# A nanobody against the FAD-binding domain of UDP-N-acetylenolpyruvoylglucosamine reductase

The surface this nanobody covers combines an exposed, partly acidic helix with a neighboring strand and loops. It belongs to the FAD-binding PCMH-type domain of UDP-N-acetylenolpyruvoylglucosamine reductase from Polynucleobacter asymbioticus. All structures and changes in binding described here come from computation, not measurement.

Target sequence: FDASAELAYEITSAEQIPEVMESIAAQKLSWRVLGGGSNVILPKVLPGATLLMNITGAEITSSNQEHSLVAVGGGVNWHDFVLWSLDNDLPGLENLALIPGTVGAAPIQNIGAYGIEVADYIDSIEAFDAHTDSFVTLPKSACHFAYRDSYFKQHPHRFIVTKVVFKLPKQ

Starting nanobody: QVQLQESGGGLVQPGGSLRLSCAASGDISSFRVLGWYRQSPGKQRELVATILPGGMTAHVYSVKGRFTISRENAKNAWYLQMNSLKPEDTGVYYCHAWRRGGPDSWGQGTQVTVSS

Computed backbone of the complex, before any changes:
Amino acid sequence: FDASAELAYEITSAEQIPEVMESIAAQKLSWRVLGGGSNVILPKVLPGATLLMNITGAEITSSNQEHSLVAVGGGVNWHDFVLWSLDNDLPGLENLALIPGTVGAAPIQNIGAYGIEVADYIDSIEAFDAHTDSFVTLPKSACHFAYRDSYFKQHPHRFIVTKVVFKLPKQ
Amino acid sequence: QVQLQESGGGLVQPGGSLRLSCAASGDISSFRVLGWYRQSPGKQRELVATILPGGMTAHVYSVKGRFTISRENAKNAWYLQMNSLKPEDTGVYYCHAWRRGGPDSWGQGTQVTVSS
Repeated sequence: FDASAELAYEITSAEQIPEVMESIAAQKLSWRVLGGGSNVILPKVLPGATLLMNITGAEITSSNQEHSLVAVGGGVNWHDFVLWSLDNDLPGLENLALIPGTVGAAPIQNIGAYGIEVADYIDSIEAFDAHTDSFVTLPKSACHFAYRDSYFKQHPHRFIVTKVVFKLPKQ
Repeated sequence: QVQLQESGGGLVQPGGSLRLSCAASGDISSFRVLGWYRQSPGKQRELVATILPGGMTAHVYSVKGRFTISRENAKNAWYLQMNSLKPEDTGVYYCHAWRRGGPDSWGQGTQVTVSS
């Protein structure tokens, strides 16, 4: 996907989002979030403002004997994250390999395959809430995950997912 | 009330370059959006590019890769570097500044004409 959007903002850190959203509101533009590898069929030129989600990074933020918490930027490629998790001896996501999209997009549809859903491994999600102009952290229970569904999918044009915290088993 | 003045417009051949400057009469740090708009003959004024306090820029599709917005806070100024100019870029270019709770600030405009 390239520069066909009417106006595009590359998002590389969460701190950029409030002022980008203020600019979008001041200019009365519609908006959307896209990551690399979007599967949505789009018009040749996307009207309004497009936020290109490129927040990167994957790090283990805590570990105990049963699991590790892993914080991952919303712009990270999903398949690359699955490979990263296996390289770090954090199993669970291997059957979700090769699914297109980004880490930030994965929870919206609650991606799944082979009887596994991404929600099985989510601890919490960090997002910007455009309705309140503030950052929120939603625990898994507040995301209302269901088959190919989530609170984020139920509230389109509201949330910008910036980070997903996974709870992955050891060994 | 901050006043804005554009400079750098003129007549240029297709493929040429111009650099527009917007000079503000006072401190621009309170503005949340600085930008450039243009008005082509027979059309409404349209956005060209924006720059935000953190330095993030955005350019409309028709100028991306050819135009670059920049700012110098110490000089209370911002700029539009215009390369690979086309006849469709002809119009009056206005600098613009927006702040929450205040009126928009606009320059008087500078003519850019791209013609062989």

Numbering runs sequentially along each chain, with no antibody scheme. At the start, the nanobody's three CDR loops meet the target helix at E19, V20, E22, S23 and A26, while CDR2 and the framework lie against the target strand around L7 and Y9. Every mutation is in the nanobody, and each variant is built on and compared with the best design so far.

## 1. R32Y+T50L

What happens with tyrosine at 32 in CDR1 and leucine at 50 in CDR2?

Prediction: The pair is strongly deleterious, and no reliable complex emerges. R32 forms a salt bridge with target E22, which tyrosine cannot replace, while T50 only grazes target Y9, S23 and Q27. Either mutation could be responsible.

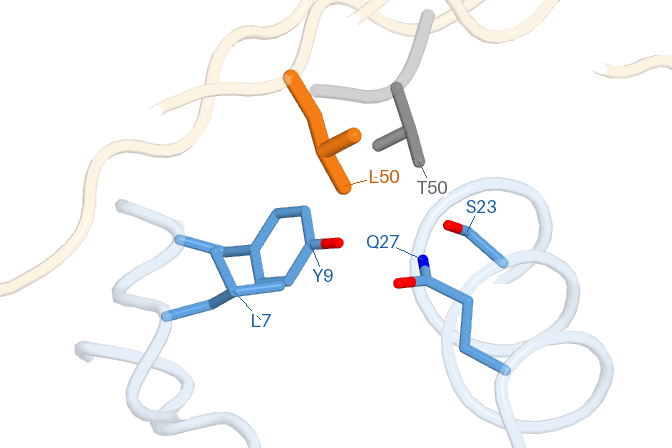
T50L near target L7, Y9, S23 and Q27, with the old side chain gray, the new one orange and target residues blue. These views use one predicted model apiece and draw its polar contacts as dashes; a bond that most other predictions lack is treated as absent in the text.

## 2. L52A+P53A

How do two neighboring alanines in CDR2 fare?

Prediction: Binding is improved, and both are carried forward. L52 lies against target E19, V20 and S23, whereas A52 keeps only E19, which position 53 merely brushes before and after. Nanobody V33 gains target A26, T50 gains target Q27, and M56 trades target Q16 for E19. The trimmed loop may settle better against the helix, though neither alanine can be credited alone.

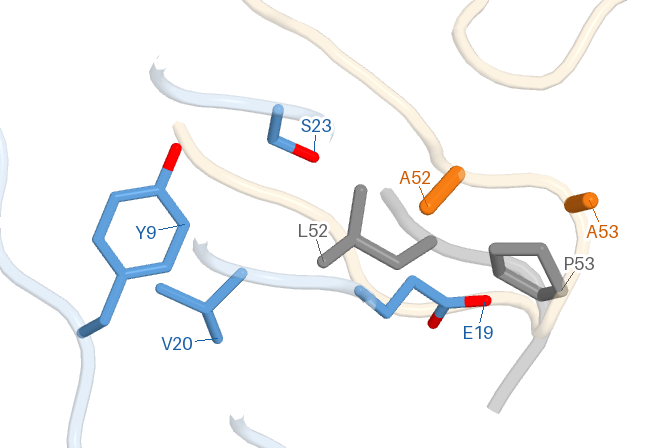
L52A+P53A beside target Y9, E19, V20 and S23.

## 3. V33I+A53G+W98F

What about a modest substitution in each CDR?

Prediction: This variant scores far below the best design so far, with no dependable placement. V33 rests on target S23 and A26, W98 on A26, and A53 hardly reaches E19. Added bulk at 33, a looser backbone at 53 or a smaller ring at 98 might each disturb the fit.

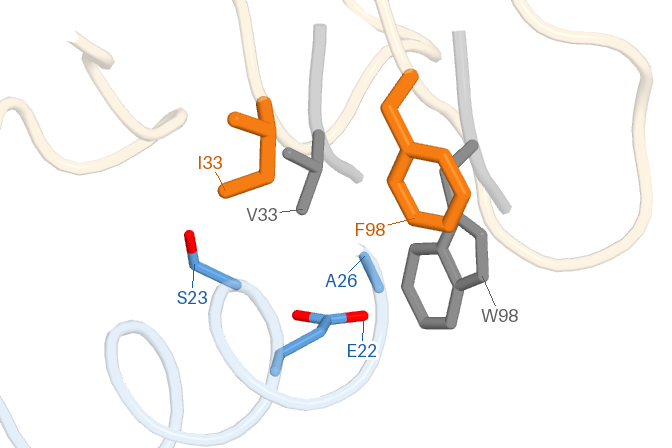
V33I+W98F with target E22, S23 and A26.

## 4. A52K

What does lysine do at 52?

Prediction: It is very harmful, leaving the binding position uncertain. A52 sits against target E19, so a positive charge looks attractive. A long, charged side chain probably cannot fit this spot in a way that lets it pair with the glutamate.

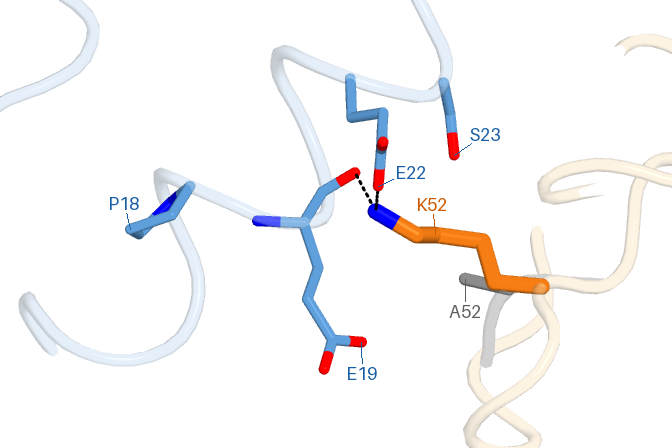
A52K among target P18, E19, E22 and S23.

## 5. A52D+G55T+A58L

How does CDR2 respond to three larger side chains?

Prediction: Binding is sharply reduced, and the complex is poorly defined. Aspartate puts a negative charge where A52 meets target E19, inviting repulsion. Threonine restricts the backbone at G55, which skims the same glutamate, and leucine may crowd target L7 and Y9, where A58 rests. Their effects cannot be separated.

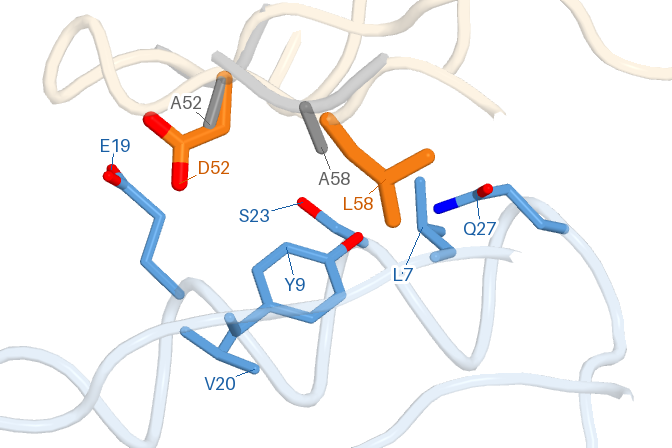
A58L+A52D, laid onto the earlier design's pose, with target L7, Y9, E19, V20 and S23.

## 6. G54S

What follows when this CDR2 glycine becomes serine?

Prediction: The mutation is beneficial and joins the best design so far. G54 already makes a backbone hydrogen bond to target E19. Serine keeps it and adds another through its side chain. A small hydroxyl donor is a natural partner for a carboxylate, which likely explains the gain.

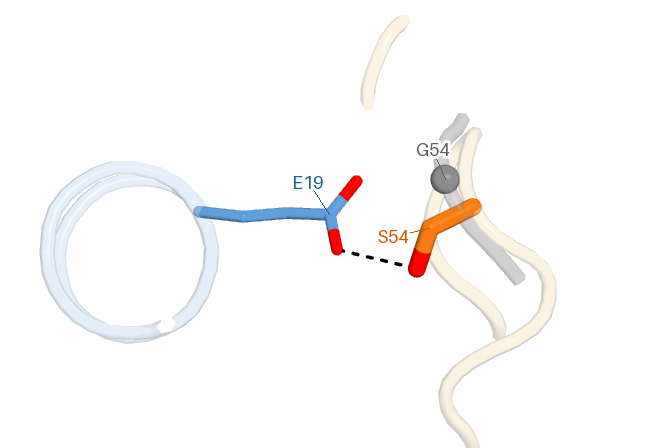
G54S next to target E19.

## 7. S54N

How does asparagine compare at the same position?

Prediction: It scores far below serine and yields no trustworthy arrangement. Asparagine can also donate hydrogen bonds, but its larger amide may not fit the geometry that lets S54 hold target E19 twice.

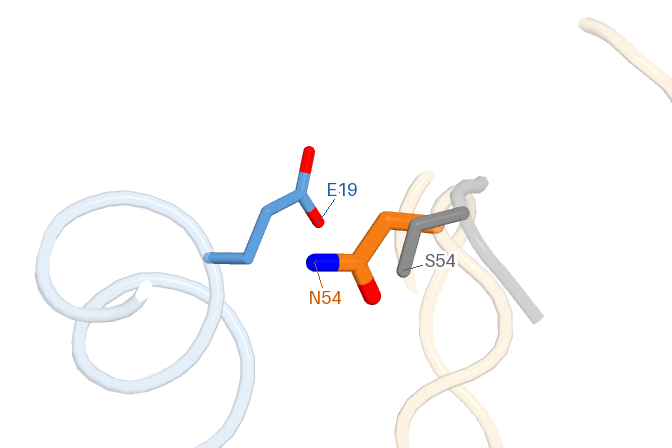
S54N next to target E19.

## 8. S54P

And what about proline there?

Prediction: Binding is greatly reduced, with no convincing docked structure. Proline has neither a backbone NH nor a hydroxyl, so it presumably forfeits both hydrogen bonds from S54 to target E19. Its ring may also distort the loop.

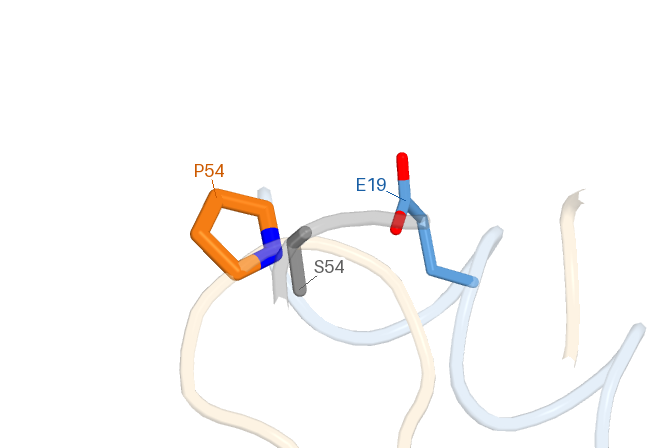
S54P next to target E19.

## 9. R32H+V33L

What do histidine and leucine do in CDR1?

Prediction: Together they are highly deleterious, and the nanobody cannot be placed reliably. Histidine is shorter than arginine and mostly uncharged, a poor substitute in the salt bridge to target E22. Leucine adds bulk where V33 meets target S23 and A26. Either could matter.

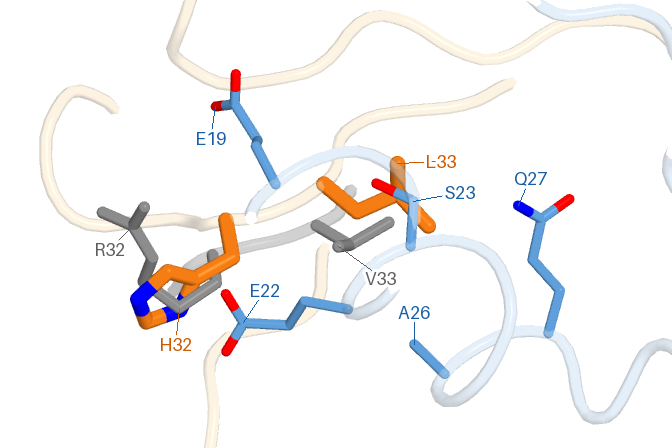
V33L+R32H along target E19, E22, S23, A26 and Q27.

## 10. R32P+A53I+S54A

What comes of three nonpolar replacements across CDR1 and CDR2?

Prediction: The variant scores far below the best design so far. P32 still touches target E22 but loses the salt bridge, A54 keeps only the backbone hydrogen bond to target E19, and I53, like alanine, scarcely reaches E19. Nanobody M56 also loses E19. New packing of V33 on target E22 and W98 on target A25 apparently cannot repay the lost polar bonds.

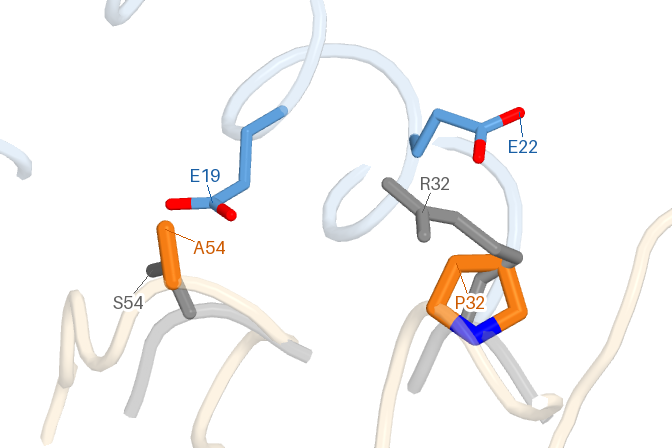
R32P+S54A facing target E19 and E22.

## 11. T50L

How does leucine at 50 behave on its own?

Prediction: It is very harmful. Both threonine and leucine lie against target Q27. In the nanobody framework, V60 gains target L7 while Y61 loses target V45. These small shifts do not explain so large a drop, though a bigger, oily side chain may suit polar Q27 poorly.

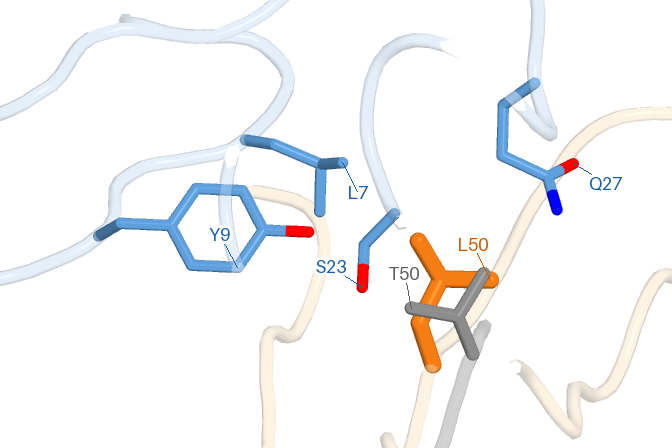
T50L near target L7, Y9, S23 and Q27.

## 12. A52L+S54N+T57E

What if leucine returns to 52, alongside two polar substitutions in CDR2?

Prediction: Binding is much reduced, and no clear binding mode remains. A52 and S54 both engage target E19, while T57 has no lasting target contact. S54N is already damaging alone and may suffice here, so little can be concluded about the other two.

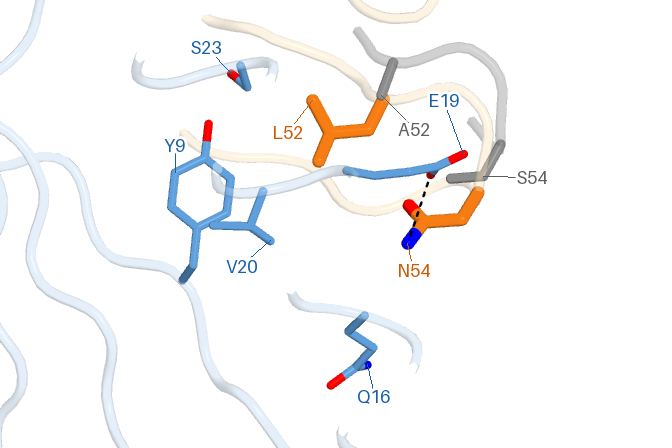
A52L+S54N with target Y9, Q16, E19, V20 and S23.

## 13. R32K+M56I+A58L

How do substitutions that preserve charge or hydrophobic character fare?

Prediction: This set is strongly deleterious, leaving the orientation in doubt. Lysine lacks the broad guanidinium group that R32 offers target E22. Branched isoleucine may not follow flexible M56 across target Y9, E19 and V20, and leucine again enlarges A58 against target L7 and Y9. No single cause is isolated.

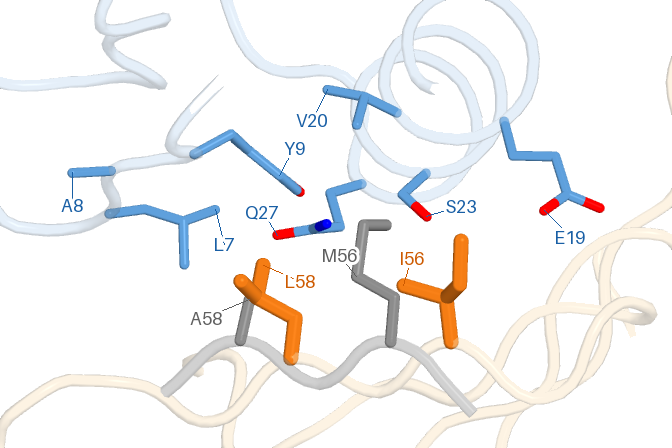
A58L+M56I over target L7, A8, Y9, E19 and V20.

## 14. V33Q+A58P+D104E

What happens with glutamine in CDR1, proline in CDR2 and glutamate in CDR3?

Prediction: The combination is helpful, and all three are kept. Q33 retains valine's packing on target S23 and A26 and adds a hydrogen bond to S23. P58 covers target L7 and Y9 as alanine does. D104 hardly reaches target K28, but the longer E104 forms a salt bridge with it.

The nanobody also shifts: its framework Y37 gains target A3, and Q44 gains target A3 and S4, while T50 loses target Q27 and Y61 loses target S4. The new polar bonds plausibly help, but the gain belongs to the trio.

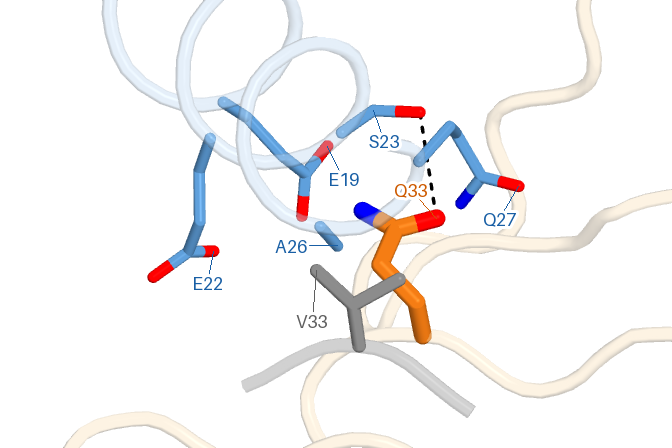
V33Q beside target E19, E22, S23, A26 and Q27.

## 15. R32L+T50F+R100W

What is the effect of a hydrophobic replacement in each CDR?

Prediction: Binding is drastically reduced, with no credible complex. R32 now forms salt bridges with target E19 and E22, and R100 with E22; neither replacement can do so. Phenylalanine also adds a ring where T50 just skirts target S23 and Q27. Lost charge pairing and crowding may both contribute.

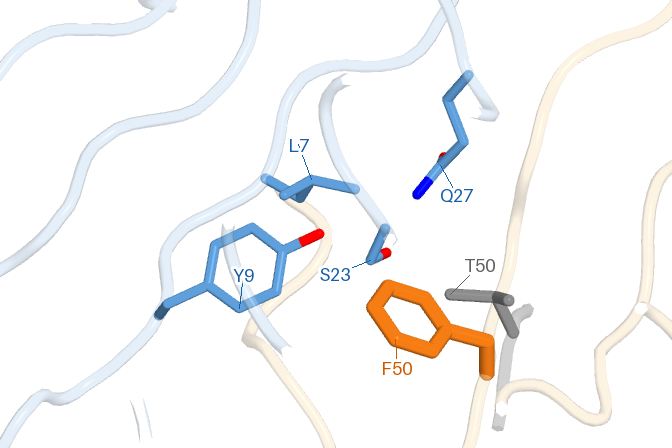
T50F near target L7, Y9, S23 and Q27.

## 16. S54T+W98F

What about threonine for serine and phenylalanine for tryptophan?

Prediction: The pair scores below the best design so far. T54 packs against target E19 and keeps a side-chain hydrogen bond, but loses the backbone one. F98 retains target A26 while giving up tryptophan's contact with E22. The salt bridges from nanobody R32 to target E19 and from E104 to target K28 also disappear, suggesting that one or both mutations loosen the wider fit.

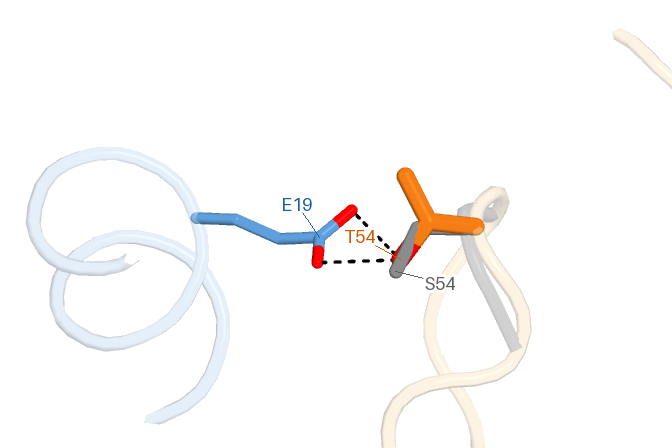
S54T next to target E19.

## What this target wants from a binder

The best design overall is variant 14, carrying V33Q+L52A+P53A+G54S+A58P+D104E. Its modelled interface is confident, and its predicted binding is far better than that of the starting nanobody.

Final nanobody: QVQLQESGGGLVQPGGSLRLSCAASGDISSFRQLGWYRQSPGKQRELVATIAASGMTPHVYSVKGRFTISRENAKNAWYLQMNSLKPEDTGVYYCHAWRRGGPESWGQGTQVTVSS

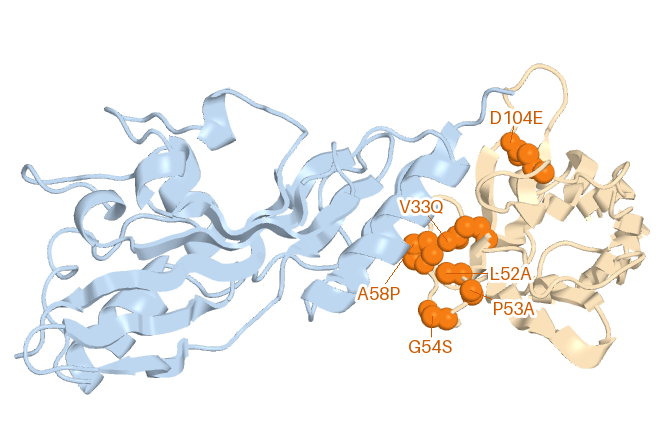
The whole final complex, with the target pale blue, the nanobody pale orange and side chains that differ from the start as orange spheres.

Along the target helix, the predictions favor well-matched polar partners: arginines at nanobody 32 and 100 for the acidic E19 and E22 patch, serine at 54 for two hydrogen bonds to E19, and glutamine at 33 for S23. Nanobody E104 reaches target K28 just beyond the helix, W98 covers target E22 and A26, and alanines at 52 and 53 keep CDR2 compact. Among these, only S54 has its benefit shown in isolation.

At the target strand, the favored design places M56 on Y9 and compact P58 on L7 and Y9. Nanobody R45, L47, H59 and Y61 form backbone hydrogen bonds with target S4, E6 and A8, and the Y61 ring extends onto target V40, I41, L42 and V45. These four nanobody positions are never mutated, so their preferences remain untested.

The predictions most clearly disfavor leucine at 50, lysine at 52, and asparagine or proline at 54. Replacing R32, or putting leucine at 58, also fares badly every time, though always alongside other mutations. Overall, they favor keeping the arginines, avoiding extra bulk in CDR2 and adding polar groups of just the right reach.